Side-chain swaps in an antibody Fv against a DUF4164 family protein

The target is a DUF4164 family protein from the Rhizobium/Agrobacterium group: MADEDKDLLDALVRKRVSLVSTVSALTAKALKLAQAISGVDMDILRLELEISRNAPSTQLVQELHESQENAARMRAAHDDCLEEIAAAEEEVADVDRQIAVARQD

The starting Fv, numbered sequentially along each chain: VH: QVQLQESGPGLVKPSETLSLTCTVSGSSLSILGVHWVRQPPGKGLEGLGVIWGSGLTRYNSALMSRVTISKDNSKSQVSLKMSSLTAADTAVYYCARLRRRSSNSVWGQGTTVTVSS VL: DIQMTQSPSSLSASLGDRVTISCSASQGINNYLNWYQQKPDGTVKLLIYYASNRYSGVPSRFSGSGSGTDYTLTISSLQPEDIATYYCQQGNSYPYTFGGGTKLEIK

Here is the predicted structure of the unmutated complex.
């Protein structure tokens, strides 16, 4: 194996480690977001029930609206994490193919 | 609400480098992935590439030798650079949040770039 | 890269007509298909995401269907404001790719 081929293999392995680290961090973030979304969804349900039992107040309606906007932002962020995880996993598969080719030569 | 706005020169000379900026509001670039898409006159939409929240990039394979996408999270700006311009690069350039699973796809208004002597 | 073939490339229809636009992928895309409307001024807006889900504020006359490689956008009763070019886009694999577009005009 020439020094250039060993350098290529080393770079591919380092790239793989970096990508797997990125997937791991995004997965942890996605889990935290899912947990937070569940909490805000329960707050929304509680506010909806309170409004249905009482005459709607400006404060309750505003609080509900703000909670709904917060849930929407969290869902968007969660989906962004999932989008990047999918992209990074595709790149790991491509790097694995390149490593396999480099080792056979 | 996420909003995207493109800016840059309207006229650029052949062989020069195009430099466009997408200014993002309503979300953090540390999470948001931003795509660049162009449309030559009278033609369809062509994806140029994406930069993800982590900084990971992907490029259209036909253009990847000439295209670089980068960002500055603190300025909420995503940049497109395209080298070795020709008249074929004349197009409307959009930045966009493109999605596979959810309803939060958003497009900028687009900026017209003409490549001419 | 996944190629998206969109048909027809242009379409002329009367007000109130039912309009159908087809989009075919070179491989399965698992319902990761979006439909966009581009108005004559160049503005691009999401209509349908994940093959069949209508985006908020999109009129109910717009619907999407399909699976695997074959997808359809339907406008049940054509209105004057529907003059636009329509694009499909696959989100299954990077790079995301677009159909060639369907220019819709009213007779």

Every structure and binding outcome here is a computed prediction, and nothing was measured.

The first step is heavy G53->H + R99->K + S102->R, which, according to the structural model, decreases binding. In CDR-H2, H53 loses glycine's backbone hydrogen bond to target E84. In CDR-H3, K99 keeps the salt bridge to target D80 and reaches the A76 backbone, but lets go of D79. R102 bridges to D79, at the price of sitting beside the target's like-charged R75. Any of these could hurt, and the starting design remains the baseline.

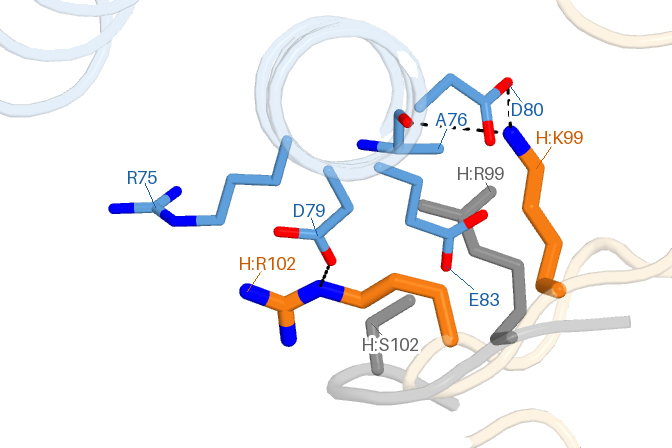
Heavy R99->K and S102->R near target R75, D79 and D80, with old side chains gray, new ones orange and target residues blue. Dashes in these pictures mark polar contacts in a single prediction; some don't hold up in repeat predictions, and the text doesn't count them.

Next is heavy S105->H, and all told this variant is predicted to bind more strongly. Neither side chain holds a steady target contact at this CDR-H3 position, so the effect is presumably indirect. Elsewhere, heavy R58 gains a salt bridge to target D94, and light S93 and Y94 gain hydrogen bonds to target E90. H105 joins the baseline.

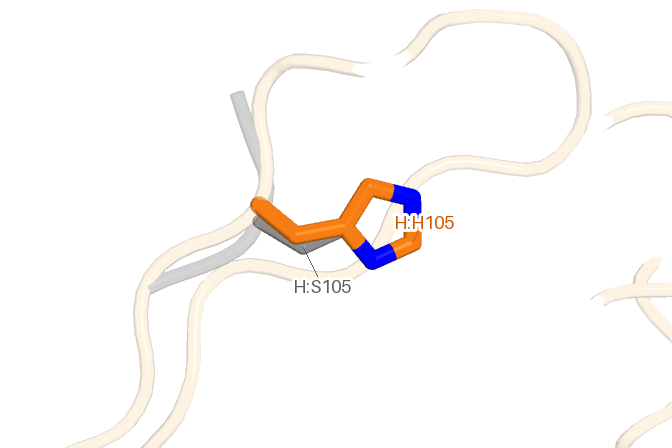
Heavy S105->H, with no target residue close enough to draw.

With heavy I31->N + L32->I + light Y55->K, predicted binding stays put. Heavy position 31, in CDR-H1, trades packing on target A77 and D80 for a hydrogen bond to K29. Heavy 32 only grazes D80 either way, and light 55 has no lasting contact. The baseline is unchanged.

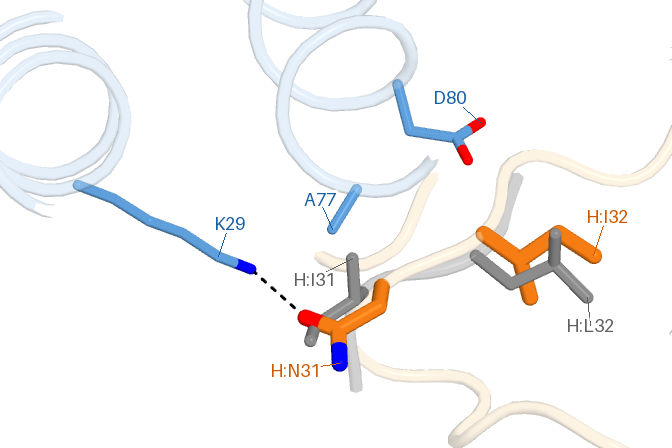
Heavy I31->N and L32->I beside target K29, A77 and D80.

For heavy R97->Y + light Y94->R, the affinity prediction comes back sharply down. Heavy 97 goes from a salt bridge with target D80 to a hydrogen bond. Light Y94, in CDR-L3, had hydrogen bonds to target E83 and E90 and lay against A86 and A87, whereas arginine only bridges to E83. A new charge pair probably cannot replace a ring lying on the helix, though the lost heavy-chain bridge may matter as much. Neither swap is kept.

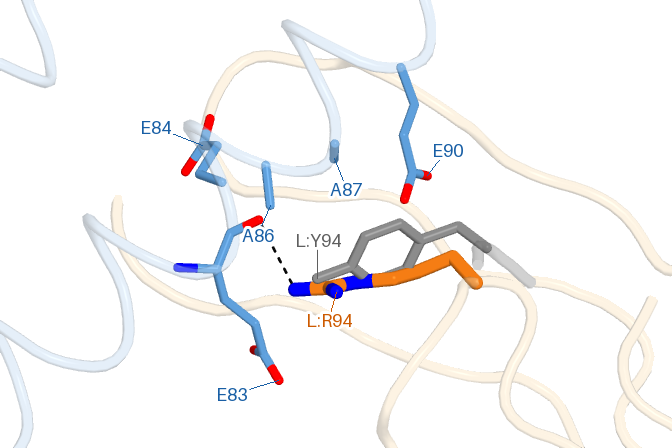
Light Y94->R near target E83, A86, A87 and E90.

Heavy L32->I + W52->F increases binding in the model. I32 now rests against target D80, and F52 in CDR-H2 adds E83 to the E84 and A87 contacts that tryptophan made. The smaller ring may sit better on the alanine and the glutamates' aliphatic stems, but neither swap is tested alone. Both enter the baseline.

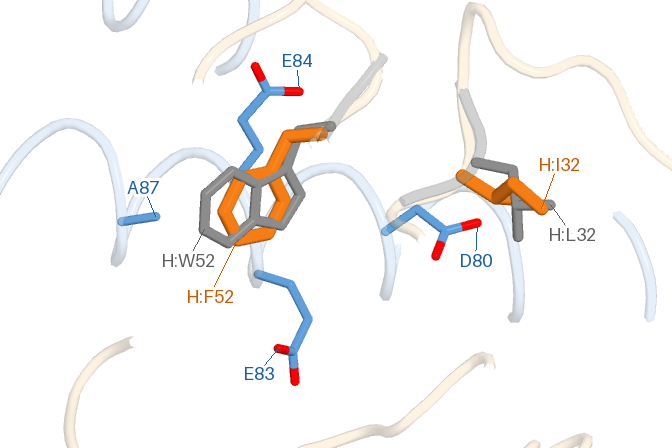
Heavy W52->F and L32->I with target D80, E83, E84 and A87.

Taken alone, the heavy I31->N variant is expected to bind no differently. Asparagine again gives up packing on target A77 and D80 for a hydrogen bond to K29. That looks like an even trade, and the baseline keeps I31 for now.

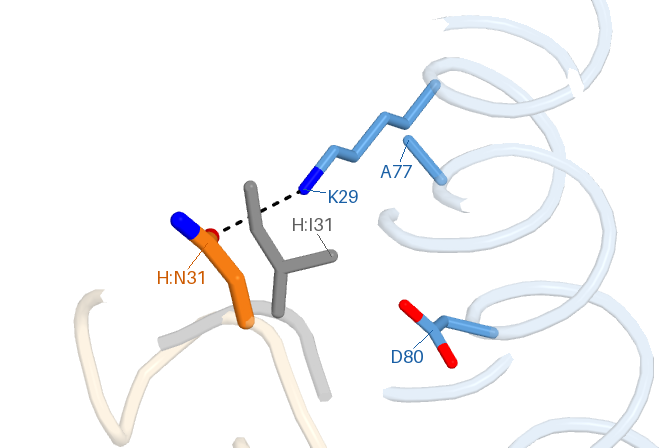
Heavy I31->N among target K29, A77 and D80.

On heavy S103->D, computed binding holds level. Neither residue steadily touches the target, which may be why this CDR-H3 position tolerates a negative charge despite the acidic site. The swap is left out.

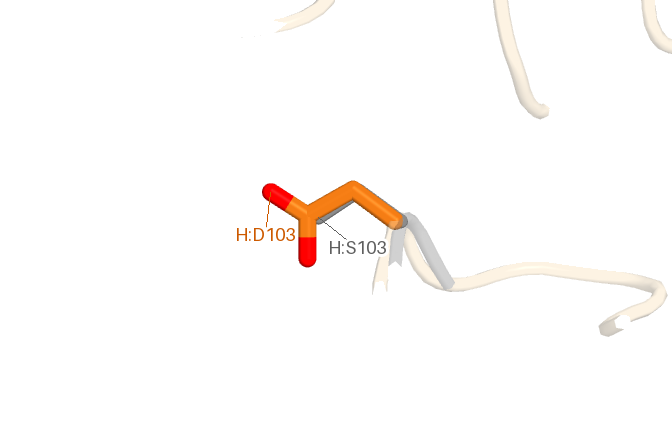
Heavy S103->D, with no target residue within drawing range.

Checking light Y55->K + Y96->W gives a lower predicted affinity. Position 55 still makes no steady contact. In CDR-L3, Y96 donated a hydrogen bond to target E83, while tryptophan merely leans on it, and neighboring light Y94 loses its bond to the E83 backbone. Y96->W is the likelier culprit, since K55 also appeared in a neutral step. The baseline stands.

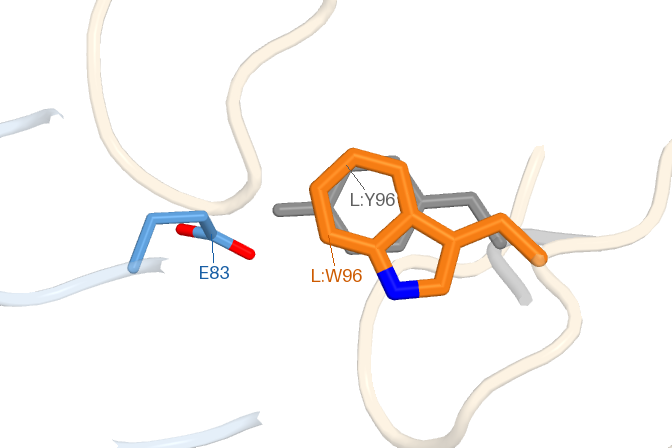
Light Y96->W next to target E83.

According to the model, heavy I31->N + R101->S + N104->D strengthens binding. N31 bonds to target K29 as before. In CDR-H3, position 101 loses a glancing contact with target E83, and 104 just brushes A76 either way. Meanwhile, heavy R99 gains a salt bridge to E83, although heavy S102 releases D79.

Because N31 alone was neutral, the gain probably needs at least one of the CDR-H3 swaps. Their own contacts don't explain it, but a shift in the loop might. All three carry forward.

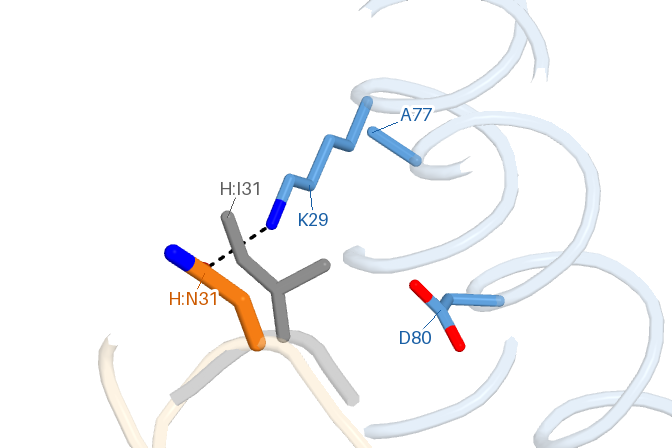
Heavy I31->N shown with target K29, A77 and D80.

The heavy F52->N + R99->W variant is predicted to bind far more weakly. It removes both the ring on target E84 and A87 and the arginine bridging D80 and E83. The model cannot place this variant reliably, so its new contacts are unknown, and it is dropped.

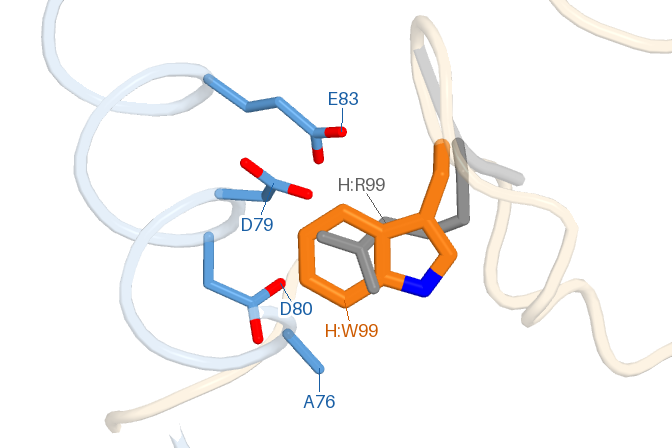
Heavy R99->W laid onto the earlier design's pose, near target A76, D79, D80 and E83.

With heavy R99->Q by itself, modelled binding goes down. Arginine bridged target D80 and E83 and bonded to the A76 backbone, while glutamine offers only a hydrogen bond to D80. This acidic patch seems to favor a long, positively charged group with several donors. R99 stays.

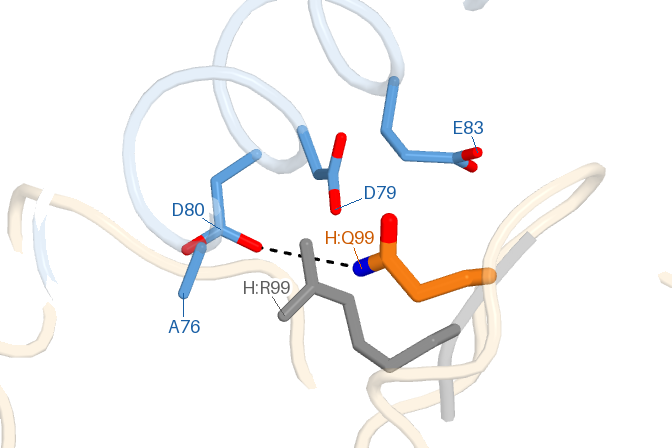
Heavy R99->Q facing target A76, D79, D80 and E83.

For light N92->R, the affinity prediction is flat. Both side chains only skim target E90, although adjacent light S93 picks up a hydrogen bond to it. Positive charge near an acid apparently does little here without a salt bridge, and the baseline keeps N92.

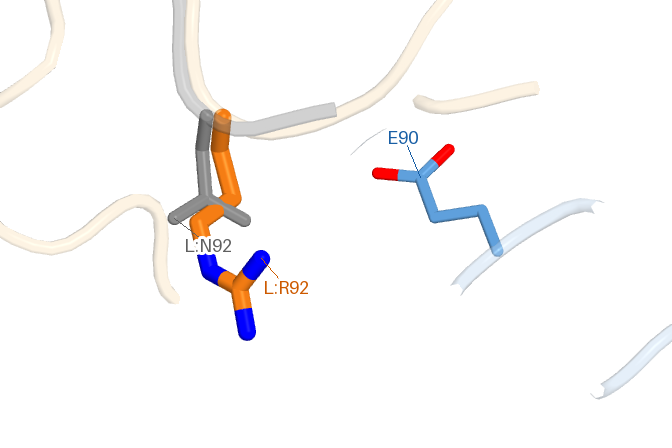
Light N92->R near target E90.

In the structural model, heavy F52->L greatly decreases binding. Leucine still touches target E84 but loses A87, and heavy L56 comes off E91. New CDR-H3 bonds to target D79 do not compensate. Hydrophobicity alone seems insufficient here, and the breadth of an aromatic ring probably matters. F52 is retained.

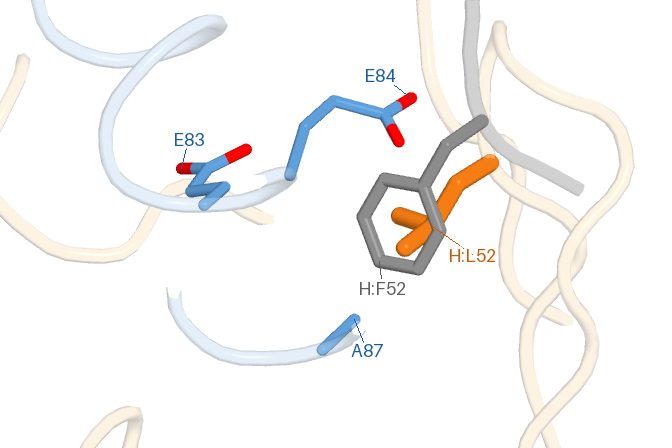
Heavy F52->L against target E83, E84 and A87.

Overall, heavy I32->F + L56->H + R58->Y is expected to bind much more weakly. F32 presses on target D80, but in CDR-H2, H56 leaves leucine's patch on A87, A88 and E91 for T22. Y58 replaces salt bridges to target E90, E91 and D94 with a hydrogen bond to E91. These CDR-H2 losses are the likely cause, and the baseline holds.

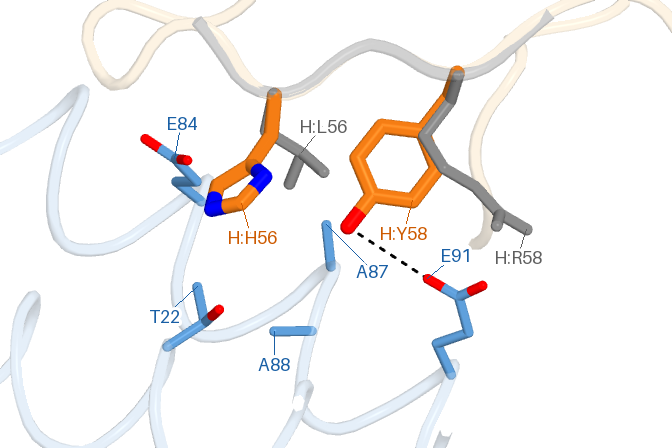
Heavy R58->Y and L56->H near target T22, A87, A88 and E91, with the old binder laid onto the new pose.

On heavy I32->L + F52->W + R58->Y, predicted binding falls steeply. L32 hardly reaches target D80, and W52 covers E83 and E84 but misses A87. Y58 lies on A87 and bonds to E91, but the salt bridges are gone and heavy L56 loses its packing. R58->Y features in both this drop and the previous one, which implicates it, though the other swaps also undo an earlier gain. None is kept.

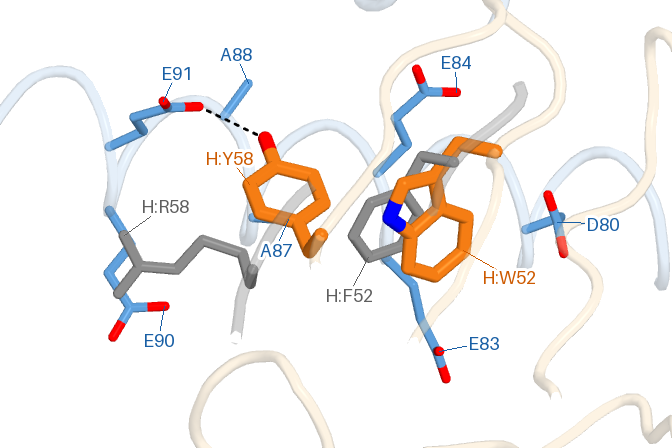
Heavy R58->Y and F52->W along target E83, E84, A87, E90 and E91.

The best design carries heavy I31->N + L32->I + W52->F + R101->S + N104->D + S105->H, with the light chain unchanged. It has a confident modelled interface and is predicted to bind far better than the start.

Its sequence is: VH: QVQLQESGPGLVKPSETLSLTCTVSGSSLSNIGVHWVRQPPGKGLEGLGVIFGSGLTRYNSALMSRVTISKDNSKSQVSLKMSSLTAADTAVYYCARLRRSSSDHVWGQGTTVTVSS VL: DIQMTQSPSSLSASLGDRVTISCSASQGINNYLNWYQQKPDGTVKLLIYYASNRYSGVPSRFSGSGSGTDYTLTISSLQPEDIATYYCQQGNSYPYTFGGGTKLEIK

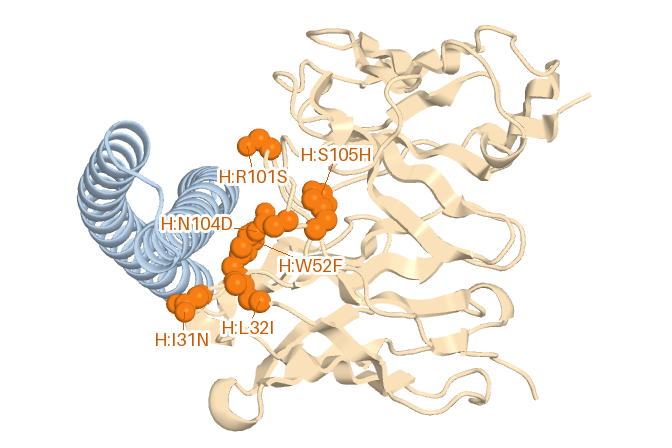
The whole final complex, with the target pale blue, the binder pale orange and side chains that differ from the start as orange spheres.

Against this acidic helical face, the predictions favor arginines that form direct salt bridges: heavy R97 to target D80, R99 to D80 and E83, and R58 to E90, E91 and D94. Target A87 and A88 call for nonpolar cover, supplied by an aromatic at heavy 52 (phenylalanine in the best design), heavy L56 and light Y94. Heavy S54 and the heavy R100 backbone add hydrogen bonds to target E84 and E83, respectively, while heavy 31 accepts isoleucine or asparagine.

The predictions argue against a non-aromatic at heavy 52 or a neutral residue at heavy 99 and, less directly, against replacing heavy R58, heavy R97 or the light-chain tyrosines at 94 and 96. They give no support to simply adding positive charge, but they do favor exploring CDR-H3 positions with little target contact, such as heavy 101, 104 and 105.